# Antibody recognition of a DUF3717 protein

The target was a DUF3717 domain-containing protein from Burkholderiales.

Target sequence: MADITLTELEAAINYWRSVSPAAGDEMKLCREASALSRPYALMIVEHASSVSLTALDDAARSAWEAYQRHRG

Starting Fv, with heavy (HC) and light (LC) chains each numbered sequentially: VH: QVQLVQSGAEVKKPGASVKVSCKASGYIFDFDTSNWMRQAPGQGLEWMGWIYLGAGKTTYADKFQGRVTFTLDTSISTAYMELSRLRSDDTAVYYCARGDVFQFIGLFIGDIWGQGTLVTVSS VL: DVVMTQSPLSLPVTLGQPASISCRSSQSLLDSYGRTFLHWYLQKPGQSPQLLIYLVSNRFSGVPDRFSGSGSGTDFTLKISRVEAEDVGVYYCMQNLNLRWTFGQGTKLEIK

Predicted starting complex, target first:
């Protein structure tokens, strides 16, 4: 399936924040959450409702796919 | 440890331009917005617009459209606000604020503000 | 353009007493995800504004629990259960739905 919705990407970011919390600084995101945050922020600024899996950079795609494997 | 440090106070004559800098430190400068506000002496806060740090897209409040320009220098993590054709009623403290991931990356809430830059416009 | 209207604009309060500030928006601040983009800031004398409450009712890190926010639709309230001397300043409601910011006029809280 090609497209990831805003809500799905947010869920992935929140998953990574929960399993790899940034210690001592609420502004700091772990590597995976940070990688997903870039396409998420762009979607909001551009008023997009979804993003293609193929449009994600390697780090974001890896984080998304690992999240999907967690969901089963 | 995250902070926004603005350039120093400026005194300008009517008709001139002013450029205020806002340097970010302590975090990655690539997916937030930089929001700009001003506050005339004894008055409330007035939003001027934002620049998206990831791609340089800008939005300006209607009141300032045509007089304000936001720019970036990503190599030094700095956003700029330039206001042209200054008038005495542009005398104000100018603030930058990070529109940042708070709770969720998409909120763009102003959680960290610069210290403010006083711009005085007088003859 | 969303207009934010605060009342009162001046709020003298006796130390230890509660305070309440009202904010009304000219239109709903609810996004399609179910979040309401209404926030509260405090600007203490001589300082930059600081975030107090985000998304109606969530206290920002370090904000004492005597501050609470509530409301829905277009009507919102900030409450301070027991005013302390450090609470003096100007309170602003702010909306940022669709990434465009609008501030209320401000409510100046002073100790009587």
């Amino acid at each position: 399936m090609a497209d990831i919705t805003l809500t799905e990407l947010e869920a992935a970011i929140n998953y990574w924040r929960s399993v790899s919390p940034a210690a001592g600084d609420e502004m700091k995101l772990c590597r995976e959450a940070s990688a997903l945050s870039r396409p998420y922020a762009l979607m909001i600024v551009e008023h997009a409702s979804s993003v293609s899996l193929t449009a994600l950079d390697d780090a974001a795609r890896s984080a998304w796919e690992a999240y999907q494997r967690h969901r089963g | 440890q995250v902070q926004l440090v603005q350039s120093g106070a400026e005194v300008k004559k009517p008709g001139a331009s002013v450029k205020v800098s806002c340097k970010a430190s302590g975090y990655i400068f690539d997916f937030d917005t930089s929001n700009w506000m001003r506050q005339a002496p004894g008055q409330g806060l007035e939003w001027m617009g934002w620049i998206y740090l990831g791609a340089g897209k800008t939005t300006y409040a209607d009141k300032f459209q045509g007089r304000v320009t936001f720019t970036l220098d990503t190599s030094i993590s700095t956003a700029y606000m330039e206001l042209s054709r200054l008038r005495s009623d542009d005398t104000a403290v100018y603030y930058c604020a990070r529109g940042d991931v708070f709770q969720f990356i998409g909120l763009f809430i102003g959680d960290i503000w610069g210290q403010g830059t006083l711009v005085t416009v007088s003859s | 353009d969303v207009v934010m209207t605060q009342s009162p604009l001046s709020l003298p309060v006796t130390l230890g007493q509660p305070a309440s500030i009202s904010c009304r928006s000219s239109q709903s601040l609810l996004d399609s995800y179910g979040r309401t983009f209404l926030h509260w800031y405090l600007q203490k004398p001589g300082q930059s504004p600081q975030l107090l409450i985000y998304l109606v009712s969530n206290r920002f890190s370090g904000v004492p629990d005597r501050f609470s926010g509530s409301g829905s639709g277009t009507d919102f309230t900030l409450k301070i259960s027991r005013v302390e001397a450090e609470d003096v300043g100007v309170y602003y409601c702010m909306q940022n739905l669709n990434l465009r910011w609008t501030f209320g006029q401000g409510t100046k809280l002073e100790i009587k």

All structures and binding outcomes were predicted from computed complexes rather than measured.

## Round 1

HC Ile105→Leu/HC Gly110→Ala/LC Leu99→Gly altered both chains. The isoleucine had rested against target Ile13 and Tyr40, and LC Leu99 against target Ile44 and Val45; HC Gly110 had no lasting contact. The variant ranked far worse than the starting Fv, which remained the working design. No reliable binding geometry emerged, so lost hydrophobic packing at LC 99 was only one possible cause.

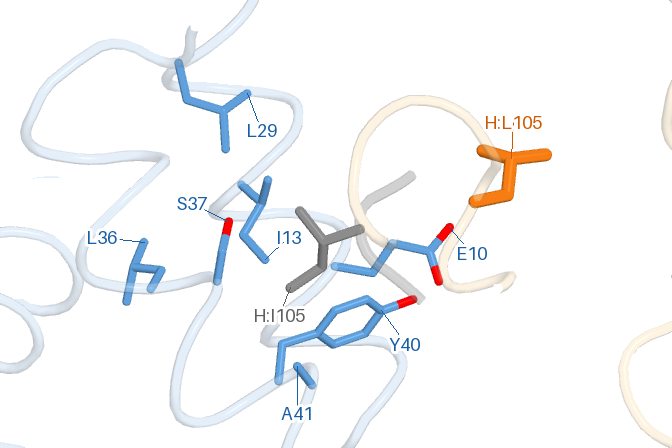
HC Ile105→Leu is overlaid on the earlier pose, with the old side chain gray, the new one orange and target residues, including Ile13 and Tyr40, blue. Dashes in these pictures mark polar contacts in a single prediction; the text goes by what most predictions agree on, which may be fewer bonds.

## Round 2

HC Phe104→Tyr/HC Ile105→Phe replaced a phenylalanine without a steady partner and the isoleucine on target Ile13 and Tyr40. The ranking was essentially unchanged, and neither mutation was kept. HC Tyr104 stayed unengaged, while HC Phe105 met target Glu10 and Asn14, apparently exchanging one patch for another of similar value.

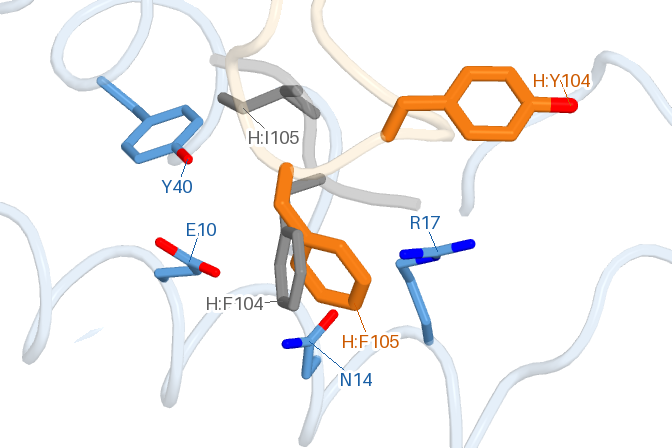
HC Phe104→Tyr/HC Ile105→Phe is shown with target Glu10, Asn14, Arg17 and Tyr40.

## Round 3

HC Tyr52→Val/HC Ile105→Leu changed the ring covering target Ala41, Leu42 and Val45, along with the isoleucine on target Ile13 and Tyr40. The pair ranked worse and was dropped. The binder could not be placed with confidence. Valine may have been too short to cover that helical surface, although the leucine could also have contributed.

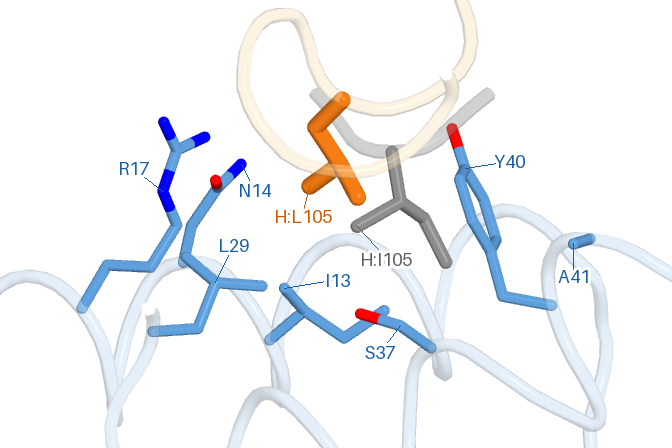
HC Ile105→Leu appears with target residues including Ile13, Arg17 and Tyr40.

## Round 4

HC Ile105→Met alone replaced the branched side chain against target Ile13 and Tyr40. It ranked about level with the working design and was not adopted. Methionine only grazed target Glu10 and Tyr40, suggesting that close packing here contributed little.

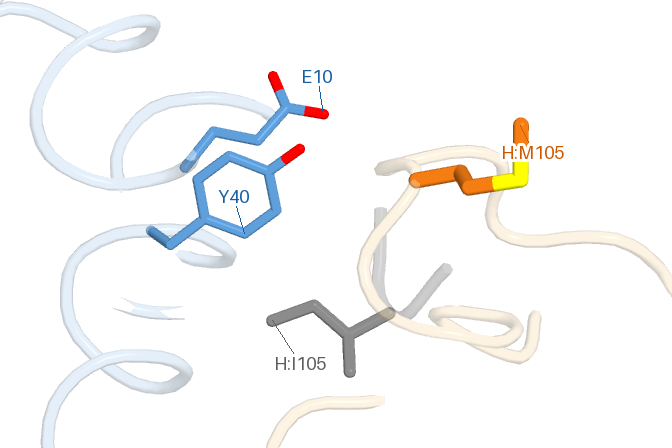
HC Ile105→Met is drawn beside target Glu10 and Tyr40.

## Round 5

HC Phe102→Ile exchanged a CDR-H3 ring that had merely brushed target Glu26. This variant ranked better and became the working design. The isoleucine lay against target Ile13, Arg17, Ser37 and Tyr40, with a backbone hydrogen bond to Arg17. A compact aliphatic group probably fitted among these helical residues more readily than a broad ring.

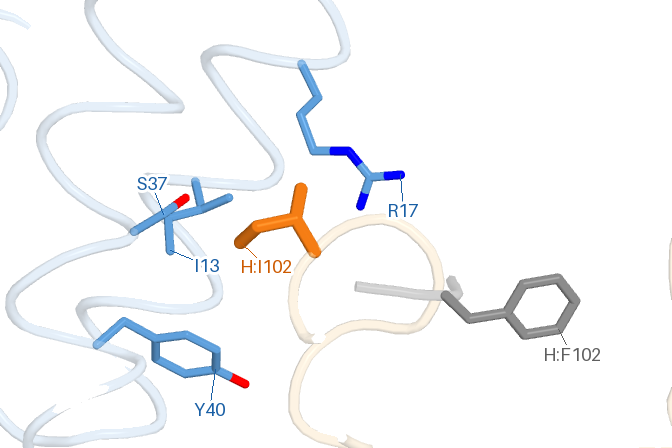
HC Phe102→Ile is shown with target Ile13, Arg17, Ser37 and Tyr40.

## Round 6

HC Lys57→Ala/LC Asn98→Asp replaced a lysine salt-bridged to target Glu46 and an asparagine lightly touching target His47. The result ranked worse and was set aside. Neither new residue held a target contact, although HC Asp30 regained a salt bridge to target Arg38. Losing the lysine's charge pair was a plausible cause, but was not tested alone.

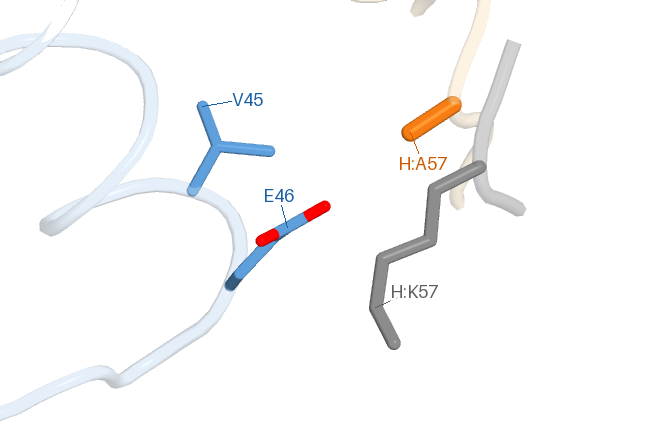
HC Lys57→Ala appears beside target Val45 and Glu46.

## Round 7

HC Gly106→Pro changed a CDR-H3 residue whose backbone hydrogen-bonded to target Tyr40. Proline ranked worse, so glycine stayed. The bond gave way to glancing contacts with target Glu10, Tyr40 and Ile44. Proline lacks an amide hydrogen and restricts backbone angles, either of which could explain the loss.

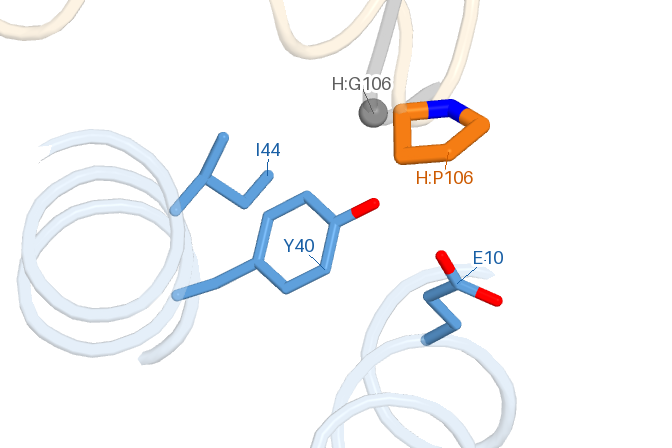
HC Gly106→Pro is drawn with target Glu10, Tyr40 and Ile44.

## Round 8

In HC Ala55→Asn/HC Ile105→Gln, the alanine had lacked a steady partner, while the isoleucine by now lay against target Glu10 and Tyr40. Together the mutations ranked better and were carried forward.

HC Asn55 skimmed target Leu42 and Glu46, and HC Gln105 met target Glu10 and made a backbone hydrogen bond to target Tyr40. The bridge from HC Asp30 to target Arg38 returned, while HC Ile102 lost its bond to target Arg17 and LC Tyr33 left target Leu6. Amides may have suited the neighboring glutamates, though neither mutation could be credited individually.

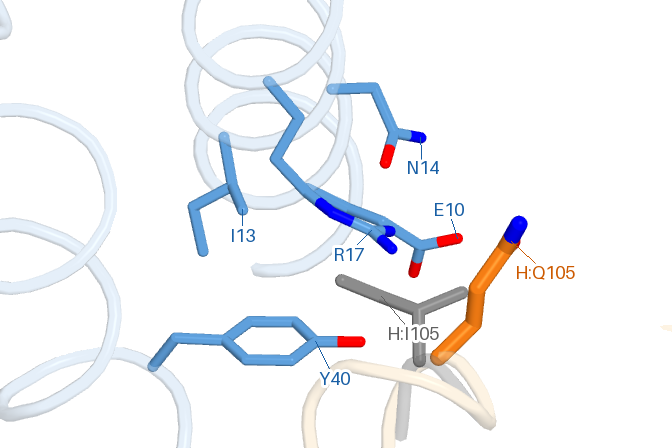
HC Ile105→Gln is shown with target residues including Glu10 and Tyr40.

## Round 9

HC Ser34→Ile/HC Leu107→Gly involved residues with no persistent target contact. The combination ranked better and entered the working design. Neither replacement engaged the target, but HC Phe29 now met target Lys28 and LC Tyr33 regained target Leu6, while HC Tyr52 lost a hydrogen bond to the backbone of target Leu42. The contacts offered no clear explanation; the loops may have shifted.

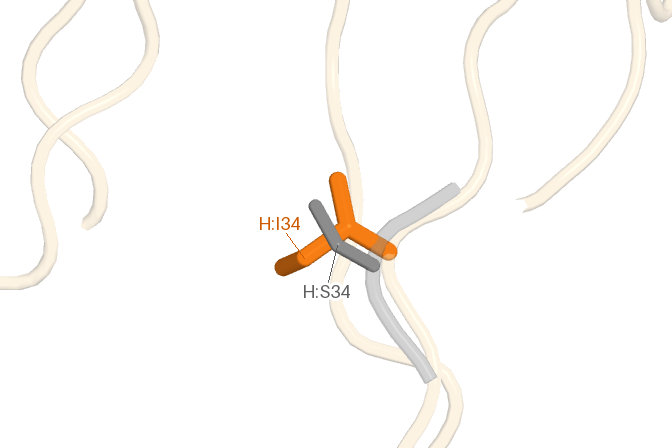
HC Ser34→Ile is shown with no target residue near enough to draw.

## Round 10

HC Phe29→Pro/HC Phe31→Tyr/HC Tyr52→Phe altered three aromatic residues. On the target, the first had touched Lys28 and Leu29, the second Leu29, Ser37 and Arg38, and the third Ala41, Leu42 and Val45. The set ranked better, and all three were retained.

HC Pro29 made no lasting contact, HC Tyr31 added target Ser34 to its predecessor's partners, and HC Phe52 preserved the earlier packing. A hydroxyl plausibly suited the partly polar surroundings of HC 31 and was dispensable on the nonpolar patch under HC 52, but the effects were not separated.

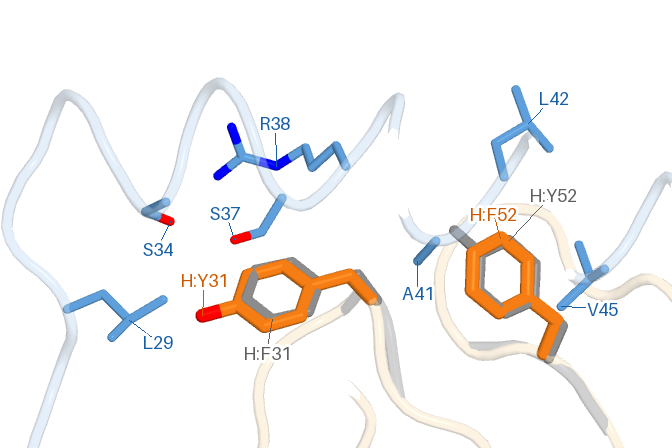
HC Phe31→Tyr/HC Tyr52→Phe appears with target Leu29, Ser34, Ser37, Arg38, Ala41, Leu42 and Val45.

## Round 11

HC Phe52→Tyr/HC Ile102→Asp changed the ring on target Ala41, Leu42 and Val45 and the isoleucine among target Ile13, Arg17, Leu29, Ser37 and Tyr40. A worse ranking left the working design intact.

HC Asp102 made only a backbone hydrogen bond to target Arg17. Target Ala41 passed from HC 52 to HC Tyr31, which left target Leu29; HC Gly106 lost its bond to target Tyr40, and LC Tyr33 left target Thr7. A carboxylate, costly to strip of water, was probably a poor substitute for isoleucine.

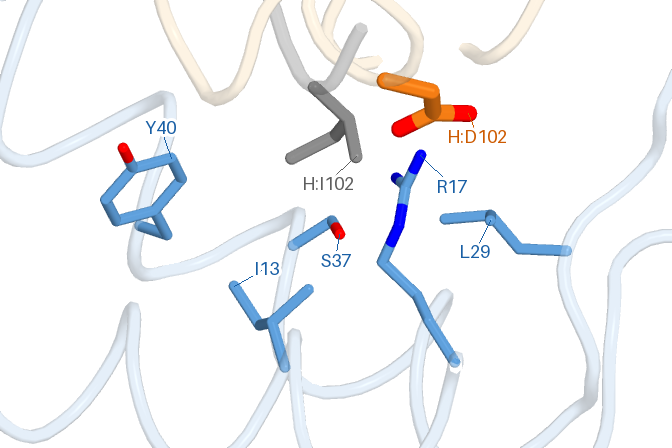
HC Ile102→Asp is drawn with target Ile13, Arg17, Leu29, Ser37 and Tyr40.

## Round 12

Next came HC Tyr27→Leu/HC Tyr31→His/LC Arg35→Tyr. HC Tyr27 had lain against target Glu26 and Lys28, with a backbone hydrogen bond to the former. HC Tyr31 had covered target Leu29, Ser34, Ser37 and Arg38, and LC Arg35 had formed a salt bridge with target Glu10.

The variant ranked far worse and was discarded. HC Leu27 disengaged, HC His31 kept only target Ser37, and LC Tyr35 scarcely reached target Glu10. Reduced aromatic packing and the missing charge pair could both have mattered.

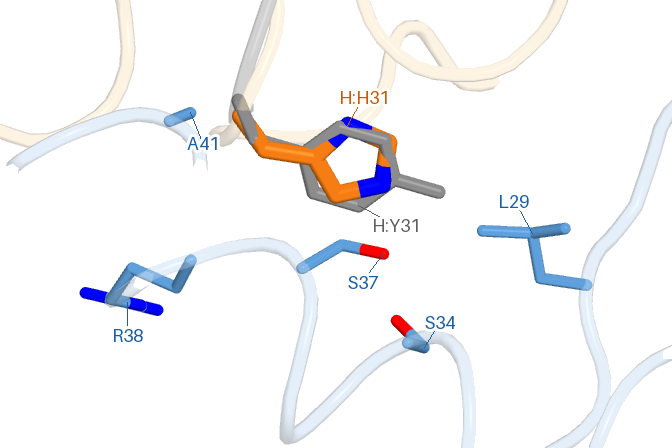
HC Tyr31→His is shown with target Leu29, Ser34, Ser37, Arg38 and Ala41.

## Round 13

HC Asp30→Arg/LC Leu99→Asp replaced the salt-bridge partner of target Arg38 and the leucine on target Ile44 and Val45. Ranking far worse, the pair was not kept. HC Arg30 only brushed target Arg38, LC Asp99 grazed target Ile44, Val45 and His47, and HC Tyr27 lost its packing against target Glu26. Like charges facing each other and an acid beside a hydrophobic patch were both likely penalties.

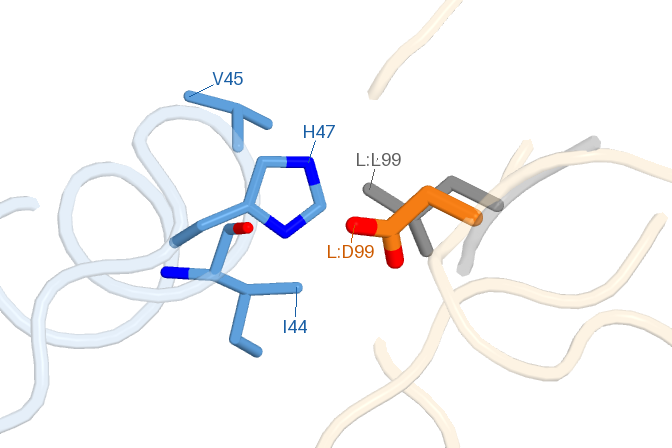
LC Leu99→Asp appears with target Ile44, Val45 and His47.

## Round 14

HC Gly26→Asn/HC Ile102→Gln changed a glycine lightly touching target Glu26 and the isoleucine among target Ile13, Arg17, Leu29, Ser37 and Tyr40. It ranked worse and was dropped.

HC Gln102 hydrogen-bonded to target Arg17 and Ser37 and lay against Arg17 and Leu29, but no longer Ile13 or Tyr40. HC Asn26 found no partner, HC Tyr27 released target Glu26, and HC Tyr31 left target Leu29. The new hydrogen bonds apparently did not repay these losses.

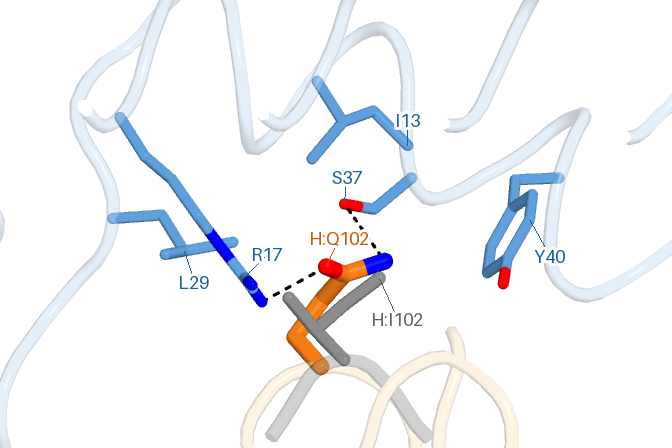
HC Ile102→Gln is drawn with target Ile13, Arg17, Leu29, Ser37 and Tyr40.

## Round 15

HC Gly26→Tyr/HC Tyr31→Leu/HC Ile102→Gln altered the same glycine and isoleucine, plus the tyrosine spanning target Leu29, Ser34, Ser37 and Arg38. The working design stood, as this variant ranked far worse.

HC Tyr26 had no steady contact, HC Leu31 retained target Ser37 and Arg38, and HC Gln102 only hydrogen-bonded to target Ser34. HC Tyr27 left target Glu26 and Lys28. Diminished packing across CDR-H1 and CDR-H3 probably outweighed a new hydrogen bond from HC Asn55 to target Glu46.

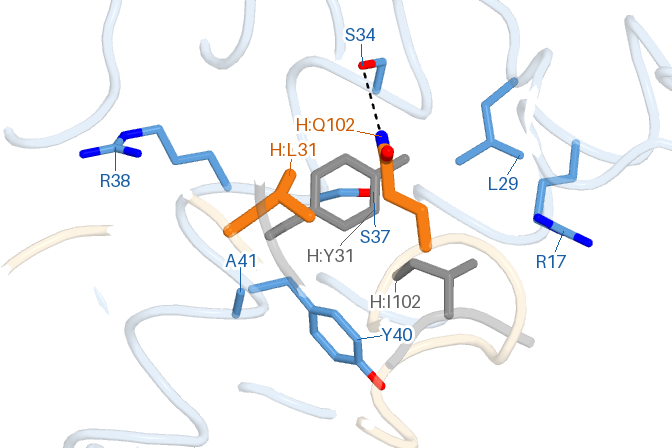
HC Tyr31→Leu/HC Ile102→Gln is shown with target residues including Leu29, Ser34, Ser37 and Arg38.

## Round 16

HC Gly54→Ser/LC Asp31→Ser replaced residues lacking stable target contacts. The ranking hardly moved, and neither was adopted. Both serines remained unengaged, suggesting tolerant positions, although HC Tyr31 lost contact with target Leu29.

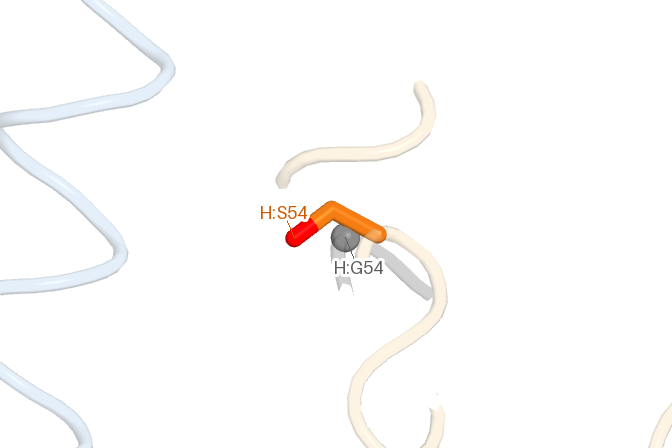
HC Gly54→Ser appears with no target residue close enough to show.

## What the predictions favored

The best design overall came from round 10 and ranked far better than the start, with a confidently modeled interface. It carried the HC mutations Phe29→Pro/Phe31→Tyr/Ser34→Ile/Tyr52→Phe/Ala55→Asn/Phe102→Ile/Ile105→Gln/Leu107→Gly.

Final sequence: VH: QVQLVQSGAEVKKPGASVKVSCKASGYIPDYDTINWMRQAPGQGLEWMGWIFLGNGKTTYADKFQGRVTFTLDTSISTAYMELSRLRSDDTAVYYCARGDVIQFQGGFIGDIWGQGTLVTVSS VL: DVVMTQSPLSLPVTLGQPASISCRSSQSLLDSYGRTFLHWYLQKPGQSPQLLIYLVSNRFSGVPDRFSGSGSGTDFTLKISRVEAEDVGVYYCMQNLNLRWTFGQGTKLEIK

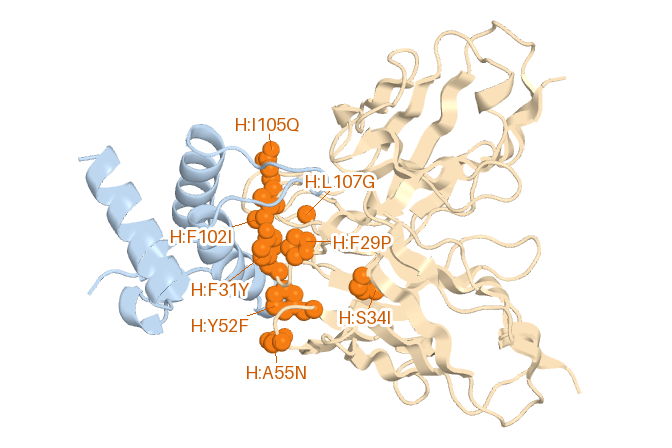
The whole final complex shows the target in pale blue, the binder in pale orange and side chains differing from the start as orange spheres.

The predictions favored nonpolar coverage of the target's helical Ala41, Leu42, Ile44 and Val45, supplied by HC Trp50, Phe52 and Phe108 and LC Leu99. The clearest single preference was for isoleucine at HC 102, against target Ile13 and Tyr40. Glycine at HC 106 preserved a backbone bond to target Tyr40, and tyrosines at HC 27 and 31 extended coverage from target Glu26 toward Arg38.

Complementary charges accompanied this packing: HC Asp30 with target Arg38, HC Lys57 with target Glu46, and LC Arg35 with target Glu10, each tested only alongside other mutations. HC 105 tolerated varied side chains. The predictions disfavored proline at HC 106, and combinations that broke those charge pairs, shrank the aromatics at HC 27, 31 or 52, made HC 102 polar, or put glycine or aspartate at LC 99.